Student: What is the target, and where does the binder sit on it? The sequences I have are these.
Target: MLLIANKATQSPDDQNQNPEAPMQKHILLVDSDAESLNRMSQVLRQSNYQVSVASSCDESLHLVNNCKPDCIIFDVELQGTSGTILYSRLRRNSQTRDIPAIVCTNVGPRPVCFGTGVPVLSKNCPGDVLLGAVSAAVAC
Starting nanobody: EVQLVESGGGVVQPGGSLRLSCVASRITVKNYGQAWYRQTPGNQRDWLATIIDNGKTVYADSVKGRFTVSRDNAKNTVYLQMNSLRPEDTALYYCRDKQYAYWGQGTLVTVSS

In silico complex, binder last:
């Protein structure tokens, strides 16, 4: 297990700006549900991650190709398409295939097209569970 | 509360241009990404363009080369420059904060001869 285990909780930041740290990890959140995006964004930002959001496969692919996030977290159920299509396109492109991926969804049984090493979380999982998965993903 | 207010919509002939503005409060546009979407009646909102916190821009294929997203940090404002407008660009246009996922109220663009 290659977690940066128990990354110290960063001090709460009441400021509306992130510190300008050159080594801040960038997380792309992909979900069509605004409530889920808002909750996960807050959890990740409070732990000093840079967070970008997208709500479609098309937007996500363009962002990944231009921003190269350190981790992508996506829902299986996306507007107008499926997260399985997004995942497949990321893995077929040599420029994006190595970006760590986490599935965060409340849709039923896990689709078989995800690799066994891809974590699958509930959208309602506790924030520390989300942070643990992200920390492990970006440590590699 | 984060607020995003779109403006600059109107009626324009095909081939014309408009510039939309999205003024943000309670967030700093330099530090957060923003995106533009549009919606026609009976349809979901379609993504058009995103500017992220480092200033990189990405566009949907349907508007690439015609639309340009930019921002003015001094005015805390994100813009959408729309050129070579077509009747199918008629829609309600929204901006959205990409870090907190808030929406604006929308501004109407009508492209008609």
């Amino acid at each position: 297990m290659l977690l940066i285990a128990n990354k110290a909780t960063q001090s709460p930041d009441d400021q509306n700006q992130n510190p300008e740290a050159p080594m801040q990890k960038h997380i792309l959140l992909v979900d069509s549900d605004a409530e889920s995006l808002n909750r996960m964004s807050q959890v990740l930002r409070q732990s000093n991650y840079q967070v970008s959001v997208a709500s479609s496969c098309d937007e996500s692919l363009h962002l990944v190709n231009n921003c190269k996030p350190d981790c992508i977290i996506f829902d299986v159920e996306l507007q107008g398409t499926s997260g399985t299509i997004l995942y497949s396109r990321l893995r077929r492109n040599s420029q994006t295939r190595d970006i760590p991926a986490i599935v965060c969804t409340n849709v039923g049984p896990r689709p078989v097209c995800f690799g066994t090493g891809v974590p699958v979380l509930s959208k309602n999982c506790p924030g520390d569970v989300l942070l643990g998965a992200v920390s492990a993903a970006v440590a590699c | 509360e984060v607020q995003l207010v779109e403006s600059g919509g109107g009626v324009v002939q095909p081939g014309g241009s408009l510039r939309l503005s999205c003024v943000a409060s309670r967030i700093t546009v330099k530090n957060y990404g923003q995106a533009w979407y549009r919606q026609t009646p009976g349809n979901q909102r379609d993504w058009l363009a995103t500017i992220i916190d480092n200033g990189k821009t990405v566009y949907a294929d349907s508007v690439k080369g015609r639309f340009t997203v930019s921002r003015d940090n001094a005015k805390n404002t994100v813009y959408l420059q729309m050129n070579s407008l077509r009747p199918e660009d008629t829609a309600l246009y929204y901006c959205r904060d990409k870090q907190y996922a808030y929406w604006g109220q929308g501004t109407l663009v009508t492209v008609s001869s």

Tutor: The target is a response regulatory domain-containing protein from Desulfovibrio, or one domain of it. Response regulators relay signals inside bacteria. The starting nanobody covers a mixed surface: helix residues such as the target's Leu37, Arg45, Glu59 and Leu63, the strand residue Val53, and loop residues Ser55 and Gln79. It is therefore part greasy, part charged. Numbering simply runs along each chain. Structures and binding effects here are all computed, none is measured, and any of them may be mistaken.

Student: Take the mutant Ile27Val + Thr50Ser + Asp53Thr, with one replacement in CDR1 and two in CDR2. How does it do?

Tutor: It scores far below the parent, which stays. In the parent, Thr50 hydrogen-bonds the target's Glu59 and packs against Leu63, Asp53 hydrogen-bonds Gln50, and Ile27 has no steady contact. The mutant has no reliably modelled placement. Ser50 lacks Thr50's methyl group, which may matter beside Leu63, but the three replacements can't be separated.

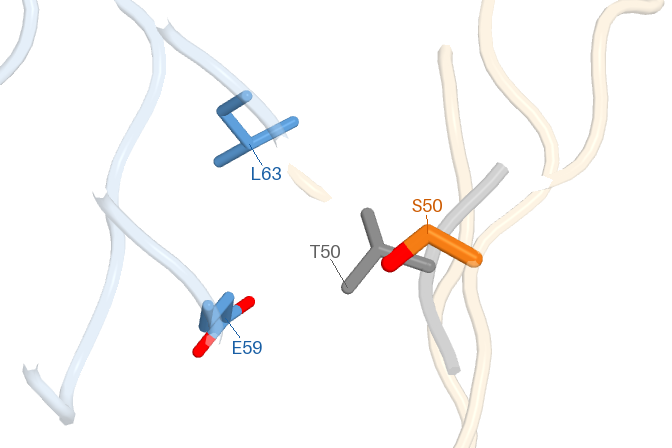
Thr50Ser near the target's Glu59 and Leu63, with the old side chain gray, the new one orange and the target blue. Throughout, dashed lines are the polar contacts of just the one model drawn; only those that persist from model to model count as bonds in the text.

Student: Next is Tyr32Asn + Ala35Phe + Ala101Leu. Tyr32 and Ala35 are in CDR1, Ala101 in CDR3.

Tutor: This is a poorer predicted binder, so the parent is unchanged. Tyr32 packs on the target's Arg45, Ala101 packs on Leu37, and Ala35 only grazes Glu59. With all three replaced, the model again finds no dependable pose. Two small residues become bulky, so crowding is a plausible cause, though no single replacement can be blamed.

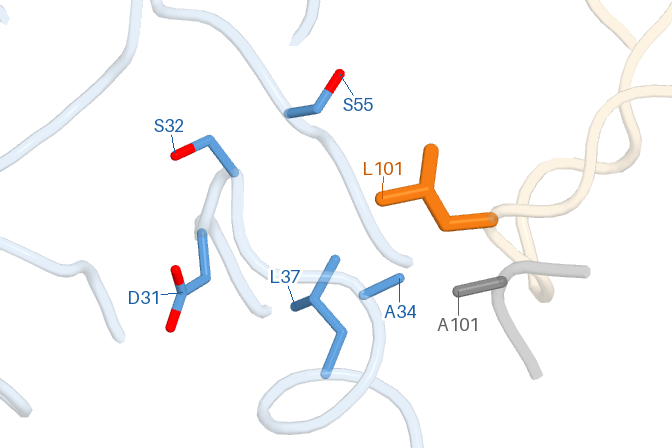
Ala101Leu, with the target's Ala34, Leu37 and Ser55 among the residues drawn.

Student: What about Ile52Leu in CDR2, a swap between two greasy side chains of equal size?

Tutor: It scores above the parent and becomes the new parent. The contacts don't explain why. Ile52 packs on the target's Cys67, while Leu52 touches Cys67 and Leu63 only lightly. Elsewhere, Trp47 and Thr50 lose hydrogen bonds to Glu59, and Tyr59 loses a backbone one to His62. In exchange, Tyr37 packs on Glu59 and the backbone of Ala101 hydrogen-bonds Asn38.

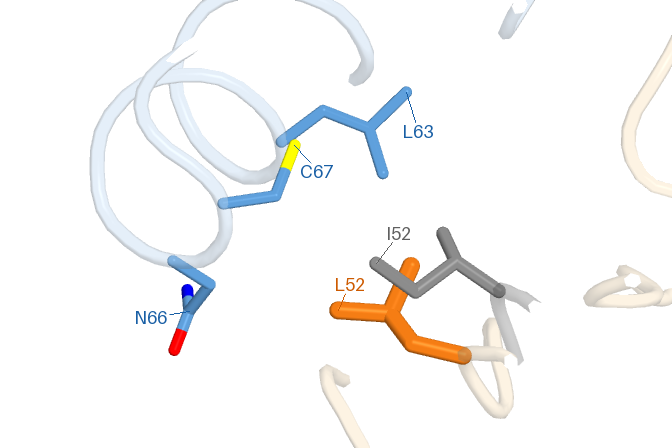
Ile52Leu beside the target's Leu63, Asn66 and Cys67.

Student: On that parent, try Lys56Arg + Thr57Ile + Gln99Asn: two CDR2 replacements and one in CDR3.

Tutor: Predicted affinity is lower, and the parent stays. Arg56 keeps Lys56's hydrogen bond to the backbone of the target's Asn66 and also packs on that residue. Position 57 has no steady contact either way, and Asn99 still packs on Arg45, as Gln99 does. Nothing in these contacts accounts for the loss, and the trio alone doesn't show which replacement causes it.

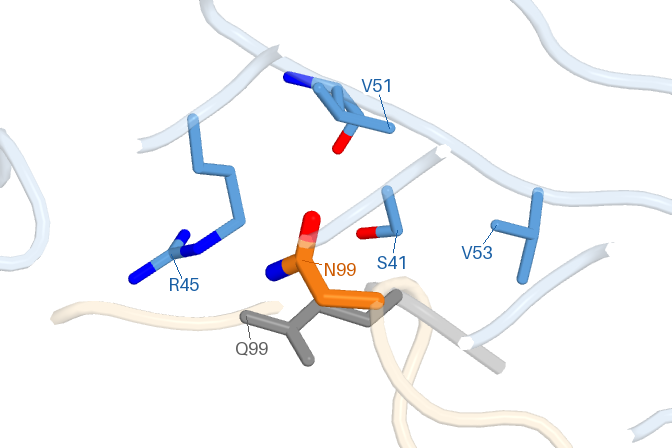
Gln99Asn in the three-replacement mutant, near the target's Ser41, Arg45 and Val53.

Student: Now Ala101Gly by itself, in CDR3. It removes a single methyl group.

Tutor: It is expected to hurt badly, so the parent stays. Ala101 packs on the target's Leu37, and its backbone hydrogen-bonds Asn38. With Gly101, no trustworthy pose remains. Glycine has no side chain to pack against Leu37 and makes the loop more flexible, which probably contributes.

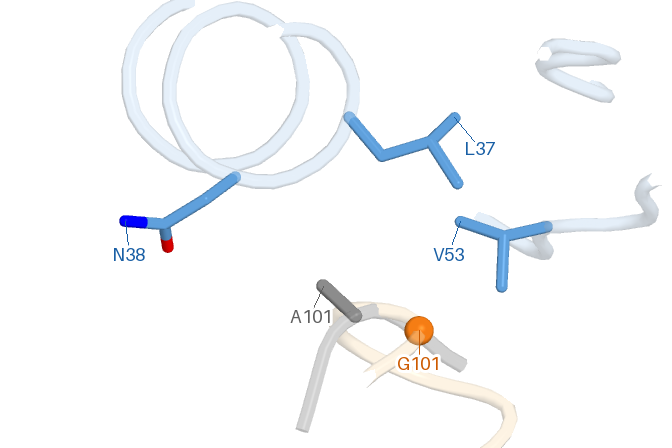
Ala101Gly near the target's Leu37, Asn38 and Val53.

Student: And Gln99Asn alone? That shortens the side chain but keeps its amide.

Tutor: It scores below the parent, which is kept. So this replacement is unfavorable even without the changes at 56 and 57. The contacts don't say why: Asn99 still packs on the target's Arg45 and even adds a backbone hydrogen bond to Ser41, while Leu52 now packs on Cys67.

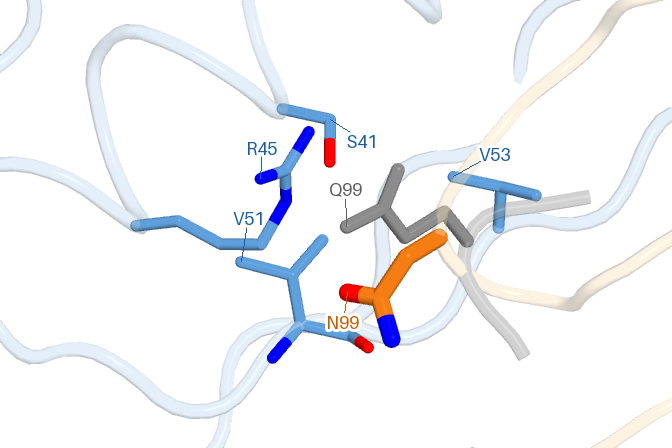
Gln99Asn as a single replacement, near the target's Ser41, Arg45 and Val53.

Student: Consider Tyr32Trp + Lys56His + Tyr100Phe, spread over all three CDRs.

Tutor: The mutant is a poorer predicted binder, and the parent remains. Tyr32's light touch on the target's Arg45 disappears with Trp32. Lys56 hydrogen-bonds the backbone of Asn66, whereas His56 merely brushes that residue, perhaps because histidine is shorter. Phe100 lightly touches Asn38, Arg45 and Val53, where Tyr100 touches only Val53. The drop belongs to the set, not to any one member.

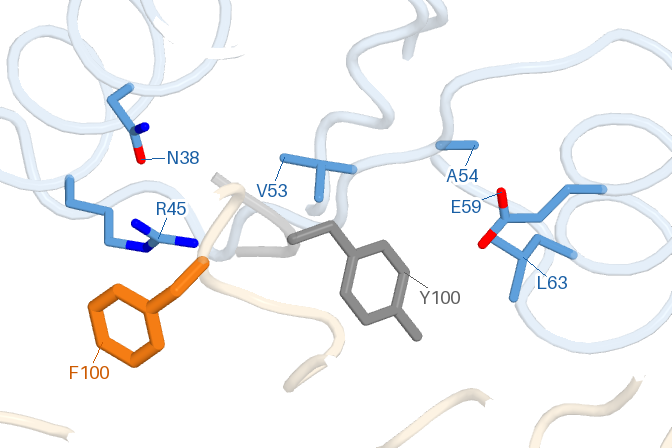
Tyr100Phe, with the target's Asn38, Arg45 and Val53 among the residues drawn.

Student: Here is another CDR2 set: Lys56Arg + Thr57Ile + Val58Ile.

Tutor: Predicted affinity is higher, and this mutant becomes the parent. Arg56 hydrogen-bonds the target's Asn66 and packs on it. Ile58 packs on His62, Leu63 and Asn66, where Val58 reaches only His62 and Asn66. Ile57 has no steady contact. The extra greasy bulk at 58 plausibly suits Leu63, but the gain is shared by three replacements. Asp53 loses its hydrogen bond to Gln50 along the way.

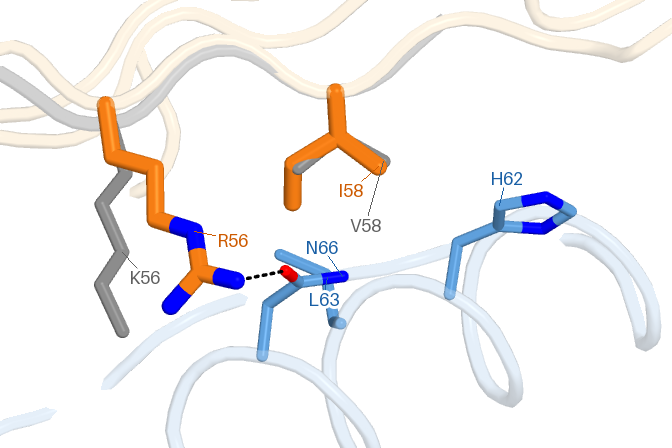
Val58Ile and Lys56Arg against the target's His62, Leu63 and Asn66.

Student: What does Lys98Asn do in CDR3, where a long charged side chain becomes a short neutral one?

Tutor: It is expected to help, and it becomes the new parent. Lys98 pairs backbone to backbone with the target's Val53. Asn98 instead packs on Val53, and its backbone hydrogen-bonds Arg45. The whole pose shifts: Tyr32 now packs on Arg45 and Tyr37 engages Ser55, while Ala101 gives up its contacts with Ala34 and Asn38. A shorter side chain may allow this arrangement.

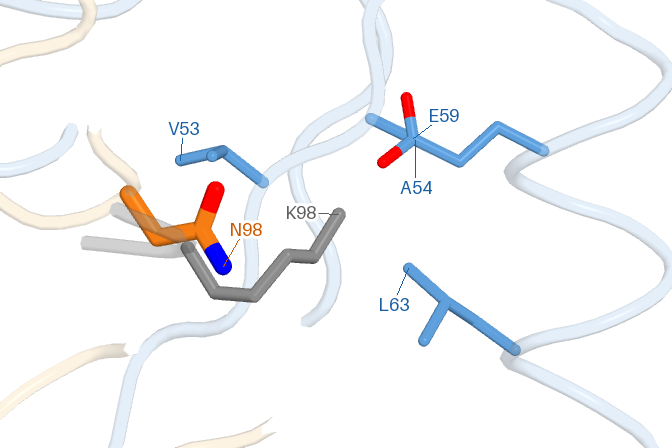
Lys98Asn near the target's Val53, Ala54, Glu59 and Leu63.

Student: With that parent, Tyr32Phe in CDR1 removes only a hydroxyl group. Does it matter?

Tutor: Hardly: it scores level with the parent, which stays. Tyr32 and Phe32 both pack on the target's Arg45. The hydroxyl seems to add little, since the aromatic ring is what makes the contact.

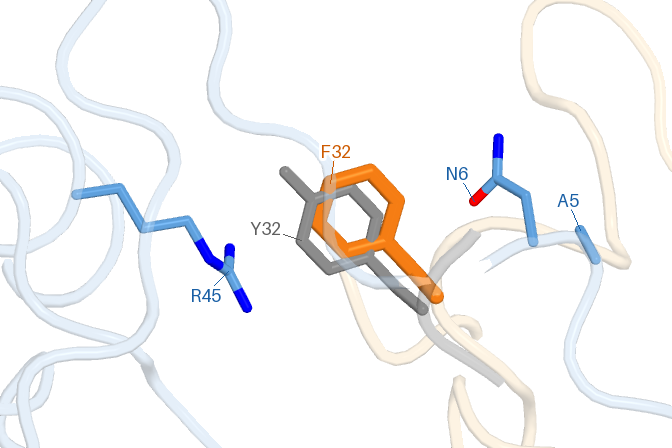
Tyr32Phe near the target's Ala5, Asn6 and Arg45.

Student: Then Tyr32Gln, which removes the ring altogether?

Tutor: Again there is no real change, and the parent is kept. Gln32 has no steady contact, so the packing on the target's Arg45 is lost. However, Gln99 and Tyr100 now pack on Arg45, and Tyr102 hydrogen-bonds Asn38. Those gains may offset the loss, along with the contacts Asn98 gives up to Arg45 and Val53.

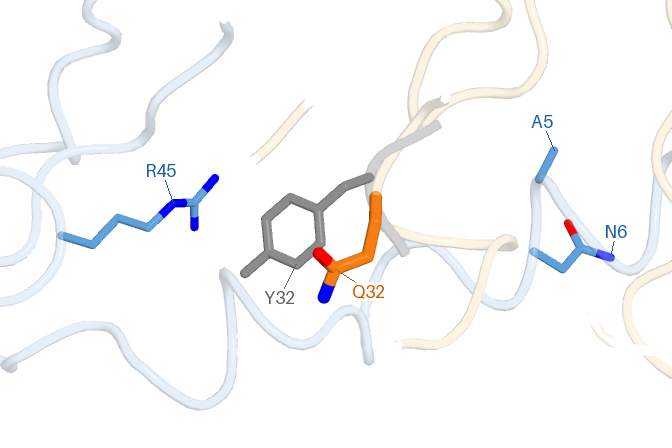
Tyr32Gln near the target's Ala5, Asn6 and Arg45.

Student: Tyr59Met replaces an aromatic residue with a flexible greasy one, at the end of CDR2.

Tutor: Predicted affinity is essentially unchanged, so the parent stays. Tyr59 and Met59 each make only slight contact with the target's His62. A side chain with so little contact probably has little to lose.

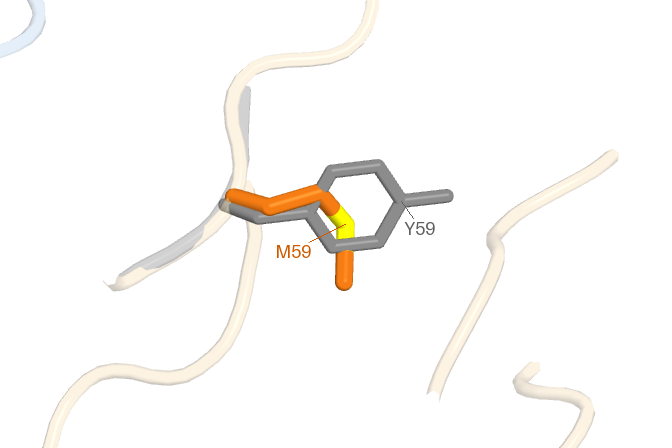
Tyr59Met, with no target residue close enough to be drawn.

Student: How about Asn31Asp + Tyr32Asn + Asn98Arg, two replacements in CDR1 and one in CDR3?

Tutor: It is a poorer predicted binder, and the parent holds. Position 31 has no steady contact before or after. Asn32 loses the packing on the target's Arg45. Arg98 hydrogen-bonds Ser52 and pairs backbone to backbone with Val53, but Tyr37 loses its contacts with Ser55 and Ser56. The larger, charged Arg98 may disturb the pose, though the replacements come as a group.

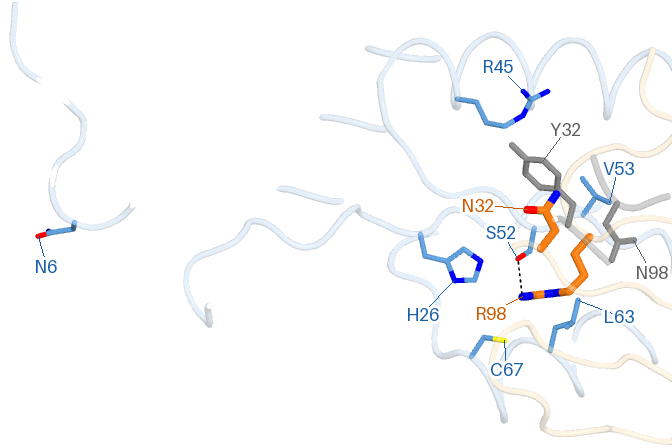
Asn98Arg and Tyr32Asn, with the target's Arg45, Ser52 and Val53 among the residues drawn.

Student: And Asn98Tyr alone, a large aromatic at that same position?

Tutor: It scores below the parent, which remains. Tyr98 makes plenty of contact: it hydrogen-bonds the target's Glu59, packs on Glu59 and Leu63, and pairs with Val53 through the backbone. Yet the pose shifts, and Tyr32 leaves Arg45 while Tyr37 leaves Ser55. The bulk at 98 plausibly costs more around it than it brings.

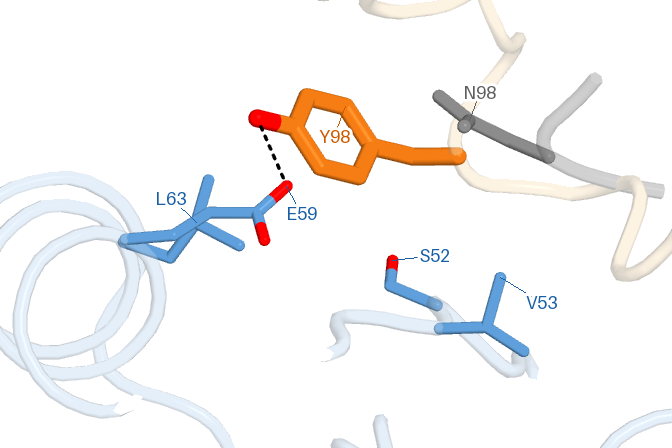
Asn98Tyr near the target's Ser52, Val53, Glu59 and Leu63.

Student: Does Asn31Asp matter by itself? It adds a negative charge in CDR1.

Tutor: It is on a par with the parent, which stays. Neither Asn31 nor Asp31 has a steady contact with the target, which fits the lack of effect.

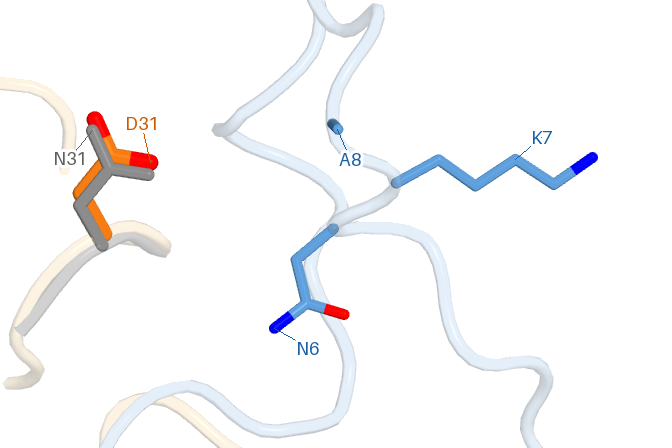
Asn31Asp, with the target's Asn6, Lys7 and Ala8 drawn nearby.

Student: Tyr59Glu puts a charge where the tyrosine was. What happens?

Tutor: The prediction barely moves, and the parent is retained. The binder's new Glu59 forms a backbone hydrogen bond to the target's His62, while Asn98 stops packing on Val53. As with methionine, position 59 appears tolerant, probably because its side chain is hardly engaged.

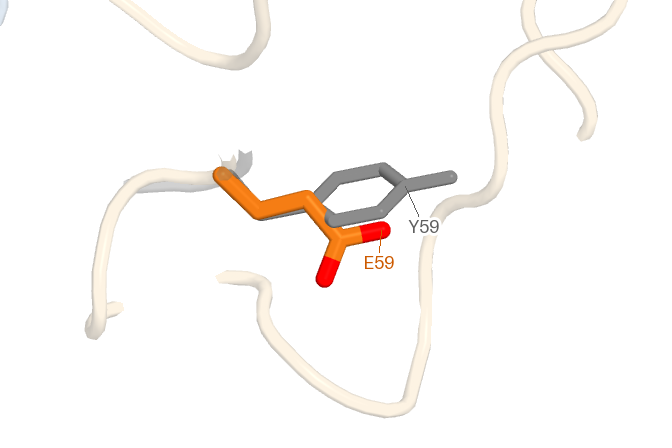
Tyr59Glu, with no target residue close enough to be drawn.

Student: What of Arg56Leu + Tyr59Arg + Tyr100Ile, two CDR2 replacements and one in CDR3?

Tutor: Predicted affinity is far lower, so the parent stays. Leu56 actually packs on the target's Asn66, which Arg56 only skims in this parent, and Arg59 touches His62 as lightly as Tyr59 does. The visible loss is at 100, where the backbone hydrogen bond to Asn38 goes and Ile100 makes only faint contact with Ala34 and Asn38. That is suggestive, but the three are not separated.

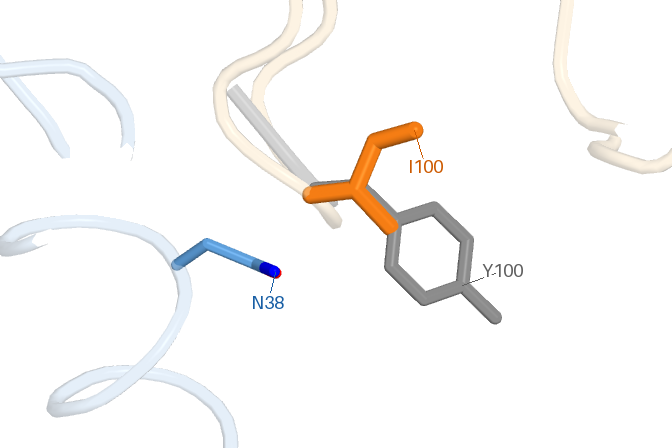
Tyr100Ile beside the target's Asn38.

Student: And Tyr32Trp alone, with a larger ring in CDR1?

Tutor: It matches the parent, which is kept. Trp32 packs on the target's Arg45 just as Tyr32 does, although Asn98 no longer packs on Val53. Another aromatic ring seems an adequate substitute here.

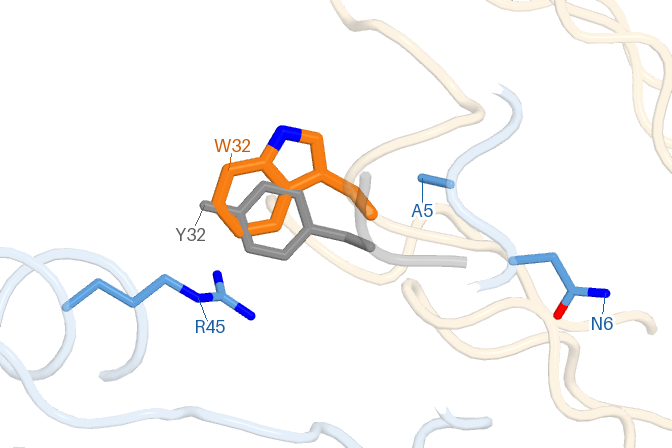
Tyr32Trp near the target's Ala5, Asn6 and Arg45.

Student: So which design comes out best?

Tutor: The parent carrying Ile52Leu, Lys56Arg, Thr57Ile, Val58Ile and Lys98Asn. It scores far above the starting nanobody, and its modelled interface is confident.
Best design: EVQLVESGGGVVQPGGSLRLSCVASRITVKNYGQAWYRQTPGNQRDWLATILDNGRIIYADSVKGRFTVSRDNAKNTVYLQMNSLRPEDTALYYCRDNQYAYWGQGTLVTVSS

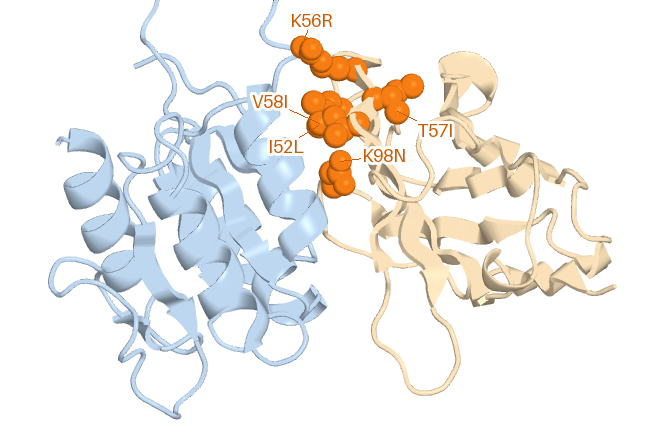
The whole complex, with the target pale blue, the binder pale orange and the side chains that differ from the start as orange spheres.

Student: What does this target want from a binder?

Tutor: The predictions favor a small residue at 101, beside the target's Leu37: alanine works, glycine fails badly, and leucine appears only in a losing set. At 98, near Val53, they favor short, polar asparagine over lysine and tyrosine; arginine also loses, but in company. At 99, keep glutamine rather than asparagine.

In CDR2, leucine is favored over isoleucine at 52. Arg56, Ile57 and Ile58 win as a set, with Ile58 packing on His62, Leu63 and Asn66. Thr50 and Tyr100 look worth keeping, but their replacements were only tried in groups.

Positions 31, 32 and 59 are forgiving of the single replacements tried, so they offer little to gain. Tyr37, Trp47 and Arg96 all contact the target's Glu59 in the best design, so they look important, though no replacement tests them. Above all, avoid judging a replacement by its own new contacts: Tyr98 gains several and still scores lower.